# Fitting a minibinder to a TerD domain

The starting design is a helical minibinder of 71 residues that rests its first two helices against the target, a TerD domain-containing protein from the FCB group.

Target sequence: MINLQKGQRIEIGLSKVGVGLGWDPNESTGFDFDLDASAFMLGSNKKLPQDEFFVFYNNQKSPDGAVESSGDDLTGGNSDGGDDETLTVDLTKVDPRIEEIIFTVTIHEAIARKQNFGQVHNSYIRIYNAVTNEDIARYDLDEDFSIETAVEFGRLYKRGSEWKFEAMGIGYKGGLQYFVDKYAY

Starting binder: SRMERYYRAFRLIYRNIAEAREAGQDARAARMIDILNDFLREVLGPGANFDFDELRELADDPDAFRRAYEQ

The predicted pose of the binder on its target:
């Protein structure tokens, strides 16, 4: 298993990749953290080729069948492996127009609940073999944020005929509206 | 336009909520409504808090969505 640093890039030698996201419960008073994981499948122009390539709780499978959100973790909490949210990618099914898949997380009701990623502790992404469940890489996000309410935590992207993963950890203010503005054609 | 992109996103999400309800997935549909309202509060303003019937009315009438967006 590789421990990734922000900006580090690794080869993905798998055809079926899992992406797990986890974080600690909110220890302060008020609401627990309710994080929503999403994937944006982008073409060479850095835009969705069609809206359905935006994969999240409300649209859980991409049109090519390549990317799927678990969905069930939002209702049941953590898995035994510690992940709170998961997405899977079958790279053999990815529509040839897609050059990049960006994975994001937003905080549900962040403004109303006065929550941000500066309050979220021990957050991580885990890259794993979706067939065997074997861990490939881990990126700990812990200390990169203060007032941000949205994060691009990583991406899969094509380099030649192969797919690579980059640990991003880039925070923003905003929610799903911000990413729709950024990536919708 | 930005409004057209938001309306397309809204319609996609609404369609999936309707499908979940038709499949009897009431808890999933309720969560989808919560997420959609969080999005609509970003787009239409902090007072947005729609039930399913109100979401259907907005989805069925692009002029109503546009009027809400422009306020």
């Amino acid at each position: 298993m590789i421990n990734l640093q922000k900006g580090q890039r690794i080869e993905i030698g798998l055809s079926k990749v899992g992406v797990g996201l986890g974080w600690d419960p909110n220890e302060s008073t008020g609401f627990d953290f309710d994080l929503d994981a999403s994937a944006f499948m982008l073409g060479s122009n850095k835009k969705l080729p069609q809206d359905e390539f935006f994969v999240f709780y409300n649209n859980q499978k991409s049109p090519d069948g390549a990317v799927e959100s678990s969905g069930d973790d939002l209702t049941g909490g953590n898995s035994d492996g510690g992940d709170d949210e998961t997405l899977t990618v079958d790279l053999t099914k990815v529509d040839p127009r897609i050059e990049e898949i960006i994975f994001t997380v937003t905080i549900h009701e962040a403004i109303a609940r006065k929550q941000n990623f500066g309050q979220v502790h021990n957050s991580y992404i885990r890259i794993y073999n979706a067939v065997t469940n074997e861990d490939i890489a881990r990126y700990d996000l812990d200390e990169d944020f203060s007032i941000e309410t949205a994060v691009e935590f990583g991406r899969l992207y094509k380099r030649g005929s192969e797919w690579k993963f980059e640990a991003m950890g880039i925070g923003y203010k905003g929610g799903l509206q911000y990413f729709v503005d950024k990536y919708a054609y | 336009s930005r409004m057209e992109r938001y309306y397309r996103a809204f319609r996609l999400i609404y369609r999936n909520i309707a499908e979940a309800r038709e499949a009897g997935q009431d808890a999933r549909a309720a969560r989808m409504i919560d997420i959609l309202n969080d999005f609509l509060r970003e787009v239409l303003g902090p007072g947005a808090n729609f039930d399913f019937d109100e979401l259907r009315e907005l989805a069925d009438d692009p002029d109503a969505f546009r009027r809400a967006y422009e306020q």

Binder helix 1 runs from the target's Asp181 and Tyr185, past Asp51 and Glu52, to the loop bearing Phe56 and Asn58. Helix 2 crosses the target's Tyr57, Asp34, Asp36 and Glu109 and reaches the backbone around Leu176.

All structures and binding effects here are computed, and only experiments could confirm them. Each mutant is built on and compared with the template, meaning the best design so far.

## A20S

Binder Ala20, in helix 1, has no lasting contact with the target. What does adding a hydroxyl do?

Computed binding stays about level, and the template is kept. Ser20 finds no steady partner either, which probably explains the result, although nearby contacts shuffle.

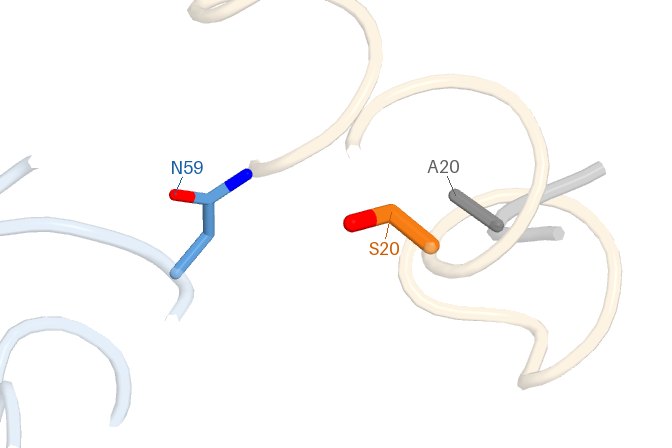
A20S is shown near target Asn59, with the old side chain gray, the new one orange and the target blue. Only one of the repeated predictions is pictured each time, with dashes for its possible hydrogen bonds; only those that persist from model to model count as bonds in the text.

## R15K

Arg15 in binder helix 1 forms a salt bridge with target Glu52. How does lysine compare?

There is no real change in computed binding, so arginine stays. Lys15 does not maintain the bridge, suggesting that this pairing contributes little.

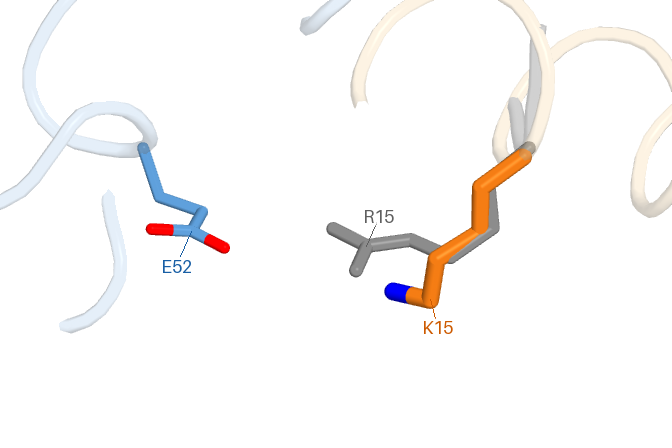
R15K is shown beside target Glu52.

## R2V

At the start of helix 1, binder Arg2 pairs with target Asp181. What happens with a small hydrophobic valine?

Computed binding goes down, and the swap is discarded. Val2 only grazes Asp181. Losing the charge and reach of arginine is the likely cost, so salt bridges on the same helix can apparently differ in worth.

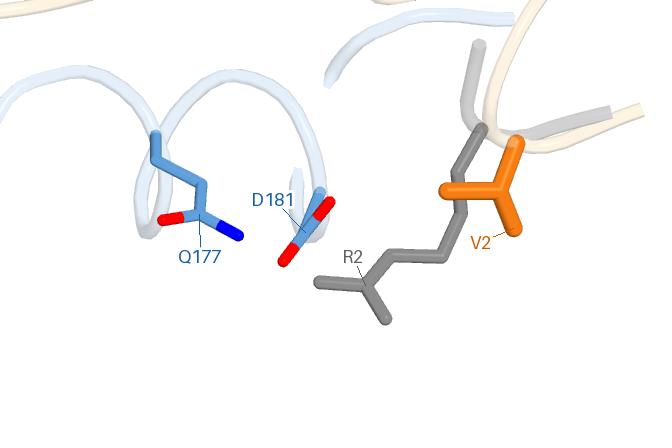
R2V appears with target Gln177 and Asp181.

## R2H, D34E and E42K

Binder Arg2 bridges to target Asp181, while the binder's Asp34 in helix 2 skims target His108 and Glu109. Farther along, binder Glu42 hydrogen-bonds to the backbone of target Gly175, Leu176 and Gln177. What follows from changing all three?

Computed binding drops steeply, and the template stands. The mutant cannot be placed reliably on the target, so its contacts are unknown. Lysine cannot accept backbone hydrogen bonds as glutamate does, and histidine is usually uncharged, but neither suspect is isolated here.

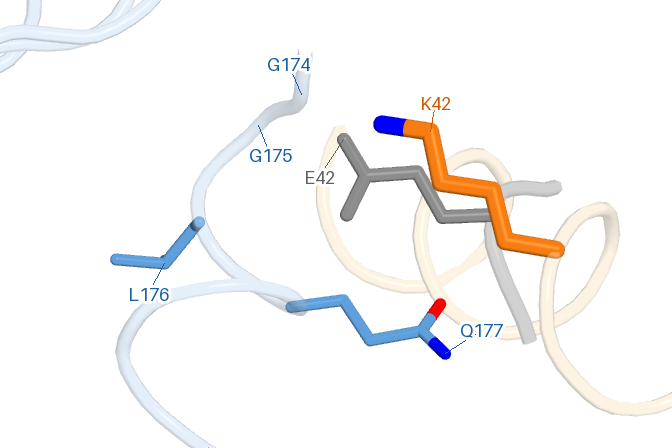
E42K is shown with target Gly174, Gly175, Leu176 and Gln177.

## R31F

Arg31 in binder helix 2 forms salt bridges with the target's Asp34 and Asp36 and lies against its Tyr57. How does an aromatic ring fare here?

This swap sends computed binding far down and is dropped. No dependable binding arrangement emerges. Phenylalanine presumably leaves the target's two carboxylates without a compensating charge.

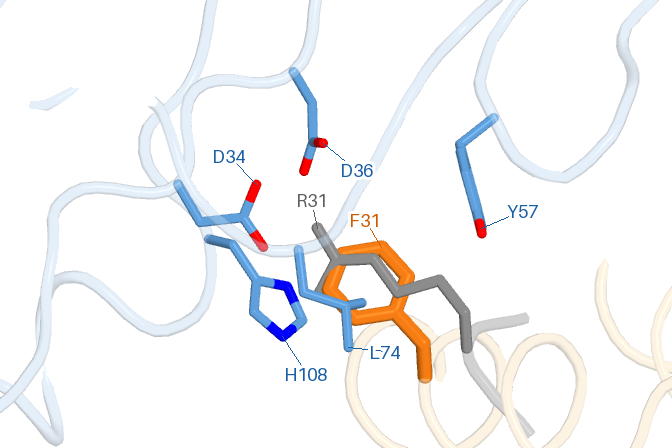
R31F appears among target Asp34, Asp36, Tyr57, Leu74 and His108.

## R5K, A9I and A20S

In helix 1, binder Arg5 rests on target Ala184 and Tyr185, while binder Ala9 and Ala20 have no steady partners. What do lysine, isoleucine and serine do together?

Computed binding goes up, and this mutant becomes the template. Lys5 hydrogen-bonds to the backbone of target Asp181 and Ala184, despite lying near the target's positive Lys47. Ile9 reaches target Asp51 and Val180, and Ser20 hydrogen-bonds to target Asn58. Since A20S alone is neutral, added packing at position 9 or backbone bonding at position 5 seems the likelier source, but their shares cannot be separated.

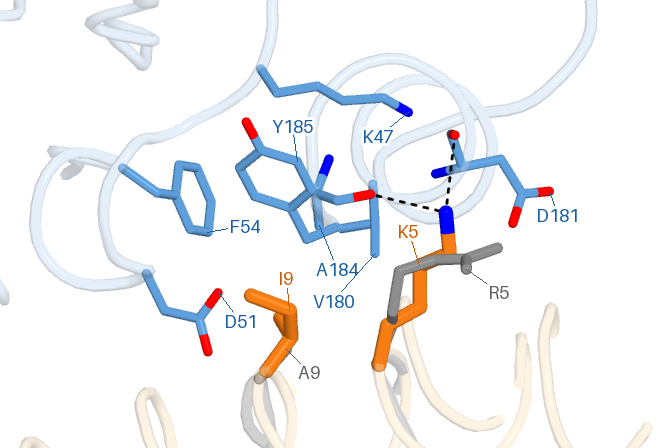
R5K and A9I are shown with target residues including Lys47, Asp51, Val180, Asp181 and Ala184.

## R41K

Binder Arg41, late in helix 2, makes a salt bridge with target Glu109. Does the type of positive side chain matter?

Computed binding holds steady, and the template keeps arginine. Lys41 forms the same bridge, so either charged group seems to serve.

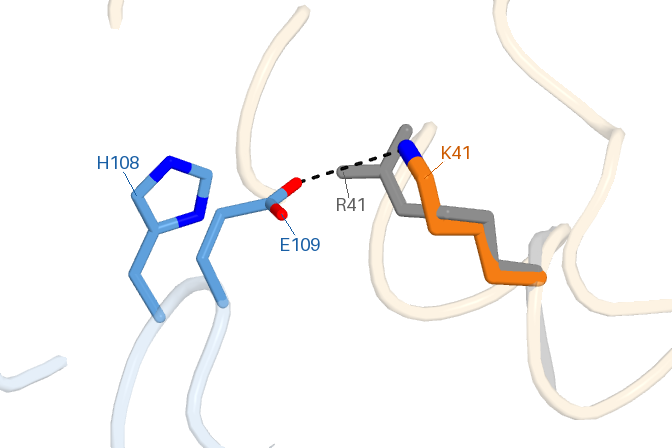
R41K appears beside target His108 and Glu109.

## N16Q

In this template, Asn16 of binder helix 1 only brushes target Asn58 and Asn59. What comes of lengthening it by one carbon?

The swap leaves computed binding about where it was and is not adopted. Gln16 settles against target Phe56 and Asn59, but these contacts bring no evident gain.

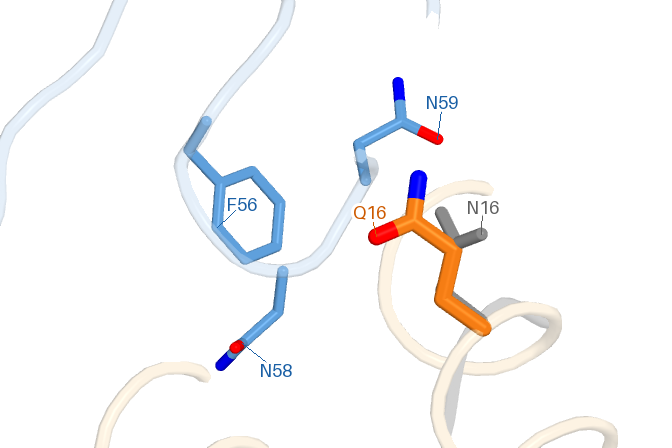
N16Q is shown with target Phe56, Asn58 and Asn59.

## N16G

What if binder Asn16, with its faint touch on target Asn58 and Asn59, loses its side chain altogether?

Again computed binding hardly moves, and asparagine remains. Gly16 makes no persistent contact, which suggests that the side chain carries little of the interface.

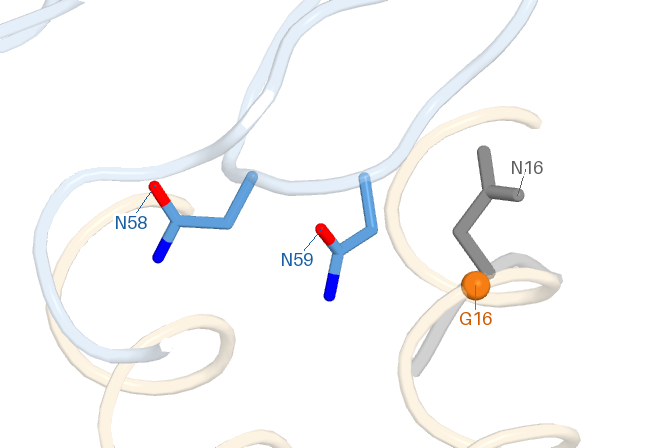
N16G appears near target Asn58 and Asn59.

## A64L

Binder Ala64 sits in helix 4, away from the target. What does a larger hydrophobic residue do there?

Computed binding rises, and A64L joins the template. Leu64 is also out of the target's reach. Elsewhere, binder Ile9 gains contact with target Phe54, and binder Met32 loses its packing against target Asn58. The contacts do not explain the gain, though an effect on the binder's own fold is possible.

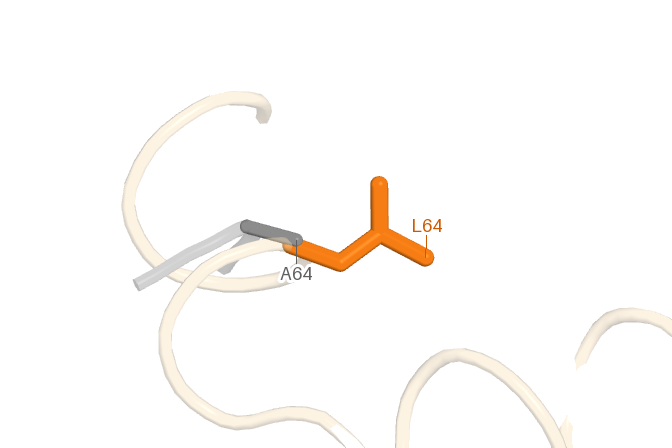
A64L is shown with no target residue close enough to draw.

## D34L

The binder's Asp34, in helix 2, now lies against target His108. How does leucine compare in that spot?

Down goes computed binding, so aspartate stays. Leu34 scarcely reaches His108, and binder Asp38 loses its hydrogen bond to the backbone of target Glu109. The swap may unsettle how this stretch of helix meets the polar loop.

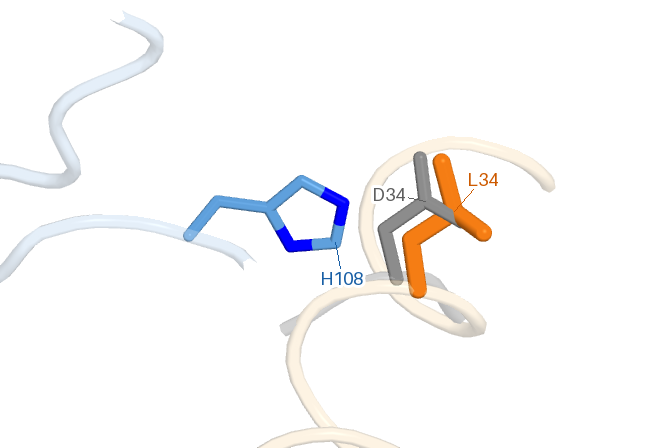
D34L appears next to target His108.

## R31K, R41H and E42L

Binder Arg31 pairs with target Asp34 and Asp36 and also contacts the target's Tyr57 and Leu35 backbone. Binder Arg41 pairs with target Glu109, and binder Glu42 bonds to the target backbone from Gly175 to Gln177. What is the net effect of these helix 2 swaps?

The mutant has lower computed binding and is set aside. Lys31 keeps only the salt bridges, His41 loses touch with the target, and Leu42 leans on Gly175 and Gln177 without hydrogen bonds. Lost polar contacts are a plausible cause, though no one swap can be blamed.

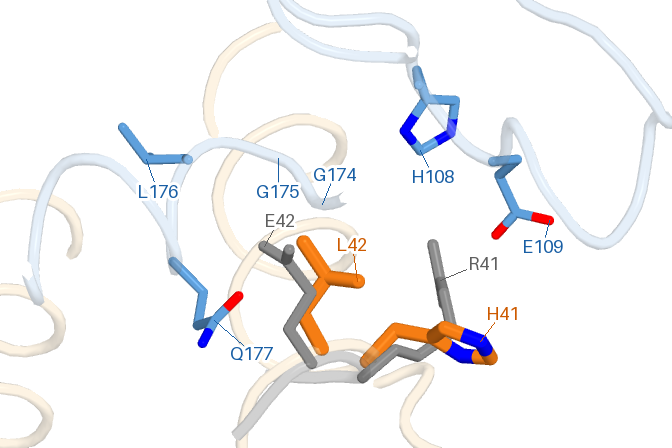
E42L and R41H are shown with target His108, Glu109 and Gly174 through Gln177.

## N16Y

Binder Asn16 now rests against target Phe56. What happens when it too becomes aromatic?

Computed binding is essentially unchanged, as is the template. Tyr16 meets target Phe56 and Gln60. With glutamine, glycine and tyrosine all neutral, this position appears tolerant of size.

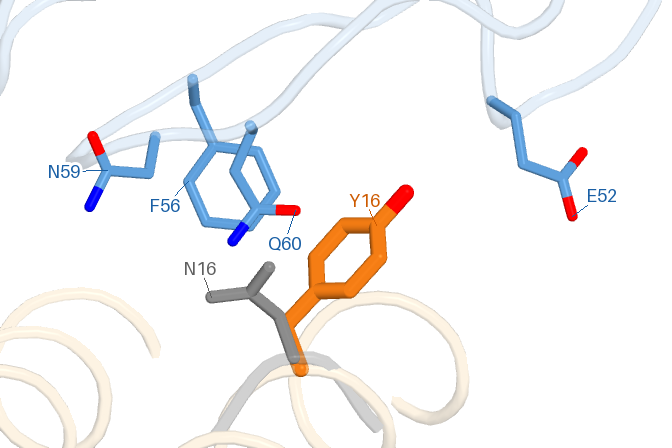
N16Y appears with target Glu52, Phe56, Asn59 and Gln60.

## R31Y, I35R and D38T

In helix 2, binder Arg31 bridges to target Asp34 and Asp36, and binder Ile35 touches target Asp36 and Tyr57. Binder Asp38 bonds to target His108 and the Glu109 backbone, close to negative charges. What if the arginine moves one helical turn along and position 38 turns neutral?

Computed binding falls, and none of the swaps is kept. Arg35 takes over the salt bridges, Tyr31 lies on target Tyr57 and Leu74, and Thr38 hydrogen-bonds to His108 and Glu109. These reasonable-looking contacts leave the decline unexplained, although binder Glu42 losing its bond to target Gly175 may contribute.

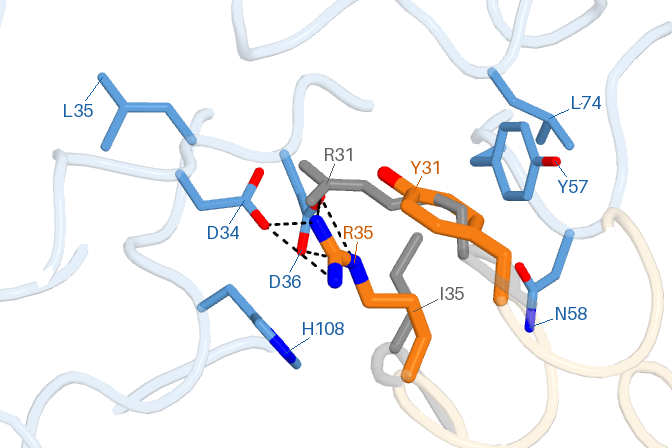
R31Y and I35R are shown among target residues including Asp34, Asp36, Tyr57, Leu74 and His108.

## M32G

Met32 in binder helix 2 presses against target Phe56 and Asn59. What does removing its side chain do?

Computed binding goes up, making this mutant the template. Gly32 only skims target Tyr57 and Asn58, but binder Ile13 and Asn16 now both meet Asn58, the latter with a hydrogen bond. Glycine usually destabilizes helices, yet here removing bulk may let the target loop sit closer to helix 1.

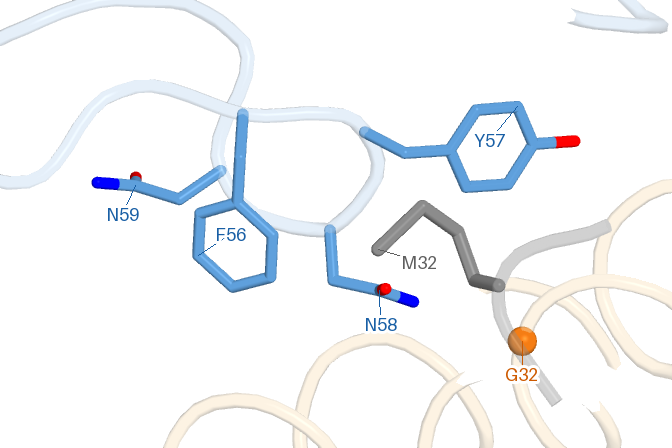
M32G appears beside target Phe56, Tyr57, Asn58 and Asn59.

## R31Q

Binder Arg31 still pairs with target Asp34 and Asp36, and it touches target Tyr57 and His108. How does a polar but uncharged glutamine fare?

With glutamine, computed binding goes down, so arginine is retained. Gln31 contacts target Tyr57 and Leu74 but forms no salt bridges. Together with R31F, this points to a need for positive charge here.

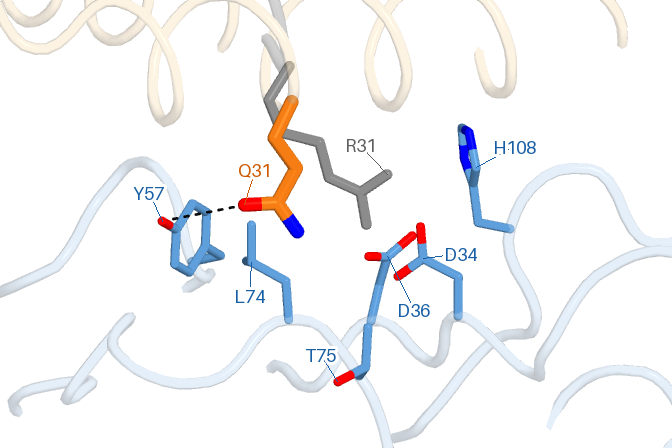
R31Q is shown with target Asp34, Asp36, Tyr57, Leu74, Thr75 and His108.

## E42D

Binder Glu42 hydrogen-bonds to the backbone of target Gly175, Leu176 and Gln177, where a target helix begins. What does shortening the acid do?

Computed binding comes out much the same, and glutamate stays. Asp42 touches Gln177 but loses the backbone bonds. Meanwhile, binder Lys5 gains a salt bridge with target Asp181, and binder Phe39 reaches target Val180. Either these gains compensate, or the backbone bonds matter less than they appear to.

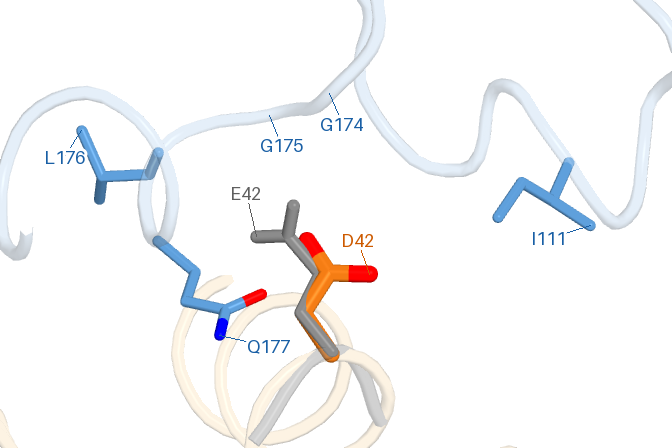
E42D appears with target Ile111 and Gly174 through Gln177.

## R2N, Y6K and I35Y

Binder Arg2 pairs with target Asp181. A turn away, binder Tyr6 hydrogen-bonds to target Gln177 and Asp181 and covers Val180, while binder Ile35 rests on target Tyr57. How do asparagine, lysine and tyrosine perform in their places?

Computed binding declines, and the template is unchanged. Asn2 hardly reaches Asp181. Lys6 bridges to it instead and touches Gln177, but gives up Val180, and Tyr35 meets target Asp36, Phe56 and Leu176. Losing Arg2 is a plausible cause given R2V, though the other swaps may share in it.

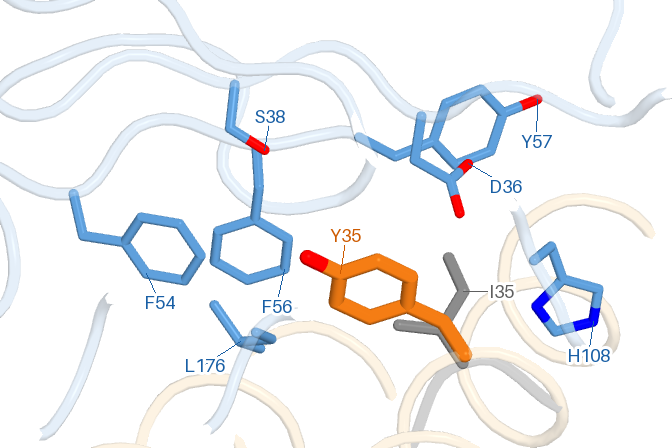
I35Y is shown among target residues including Asp36, Phe56, Tyr57 and Leu176.

## The design with R5K, A9I, A20S, M32G and A64L

The best design overall carries these five swaps. Its computed binding is far above that of the start, and its interface is predicted with confidence.

Final binder: SRMEKYYRIFRLIYRNIAESREAGQDARAARGIDILNDFLREVLGPGANFDFDELRELADDPDLFRRAYEQ

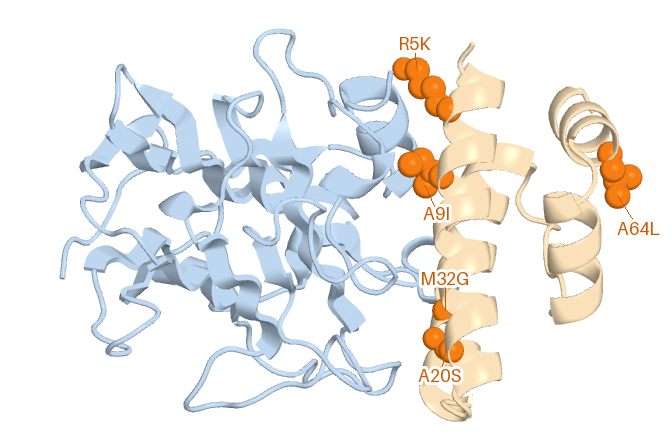
The whole final complex is shown with the target pale blue, the binder pale orange and the side chains that differ from the start as orange spheres.

## What this target wants from a binder

The predictions favor positive side chains facing the target's aspartates. The clearest cases are binder Arg31 against target Asp34 and Asp36, and binder Arg2 against target Asp181. Binder positions 15 and 41 accept lysine as well as arginine, and position 16 tolerates very different sizes.

Around these charges, the favored design lays binder Tyr6, Ile9, Leu12, Ile13, Ile35 and Phe39 over the target's Phe54, Phe56, Tyr57, Leu176 and Val180. In the binder, Lys5, Ile9 and Ser20 are favored as a group, while Gly32 beside the target loop and the distant Leu64 each raise predicted binding alone.

The predictions argue against uncharged residues at binder positions 2 and 31 and against leucine at binder position 34. An acid of either length is the safer choice at binder position 42, although lysine and leucine appear there only alongside other swaps.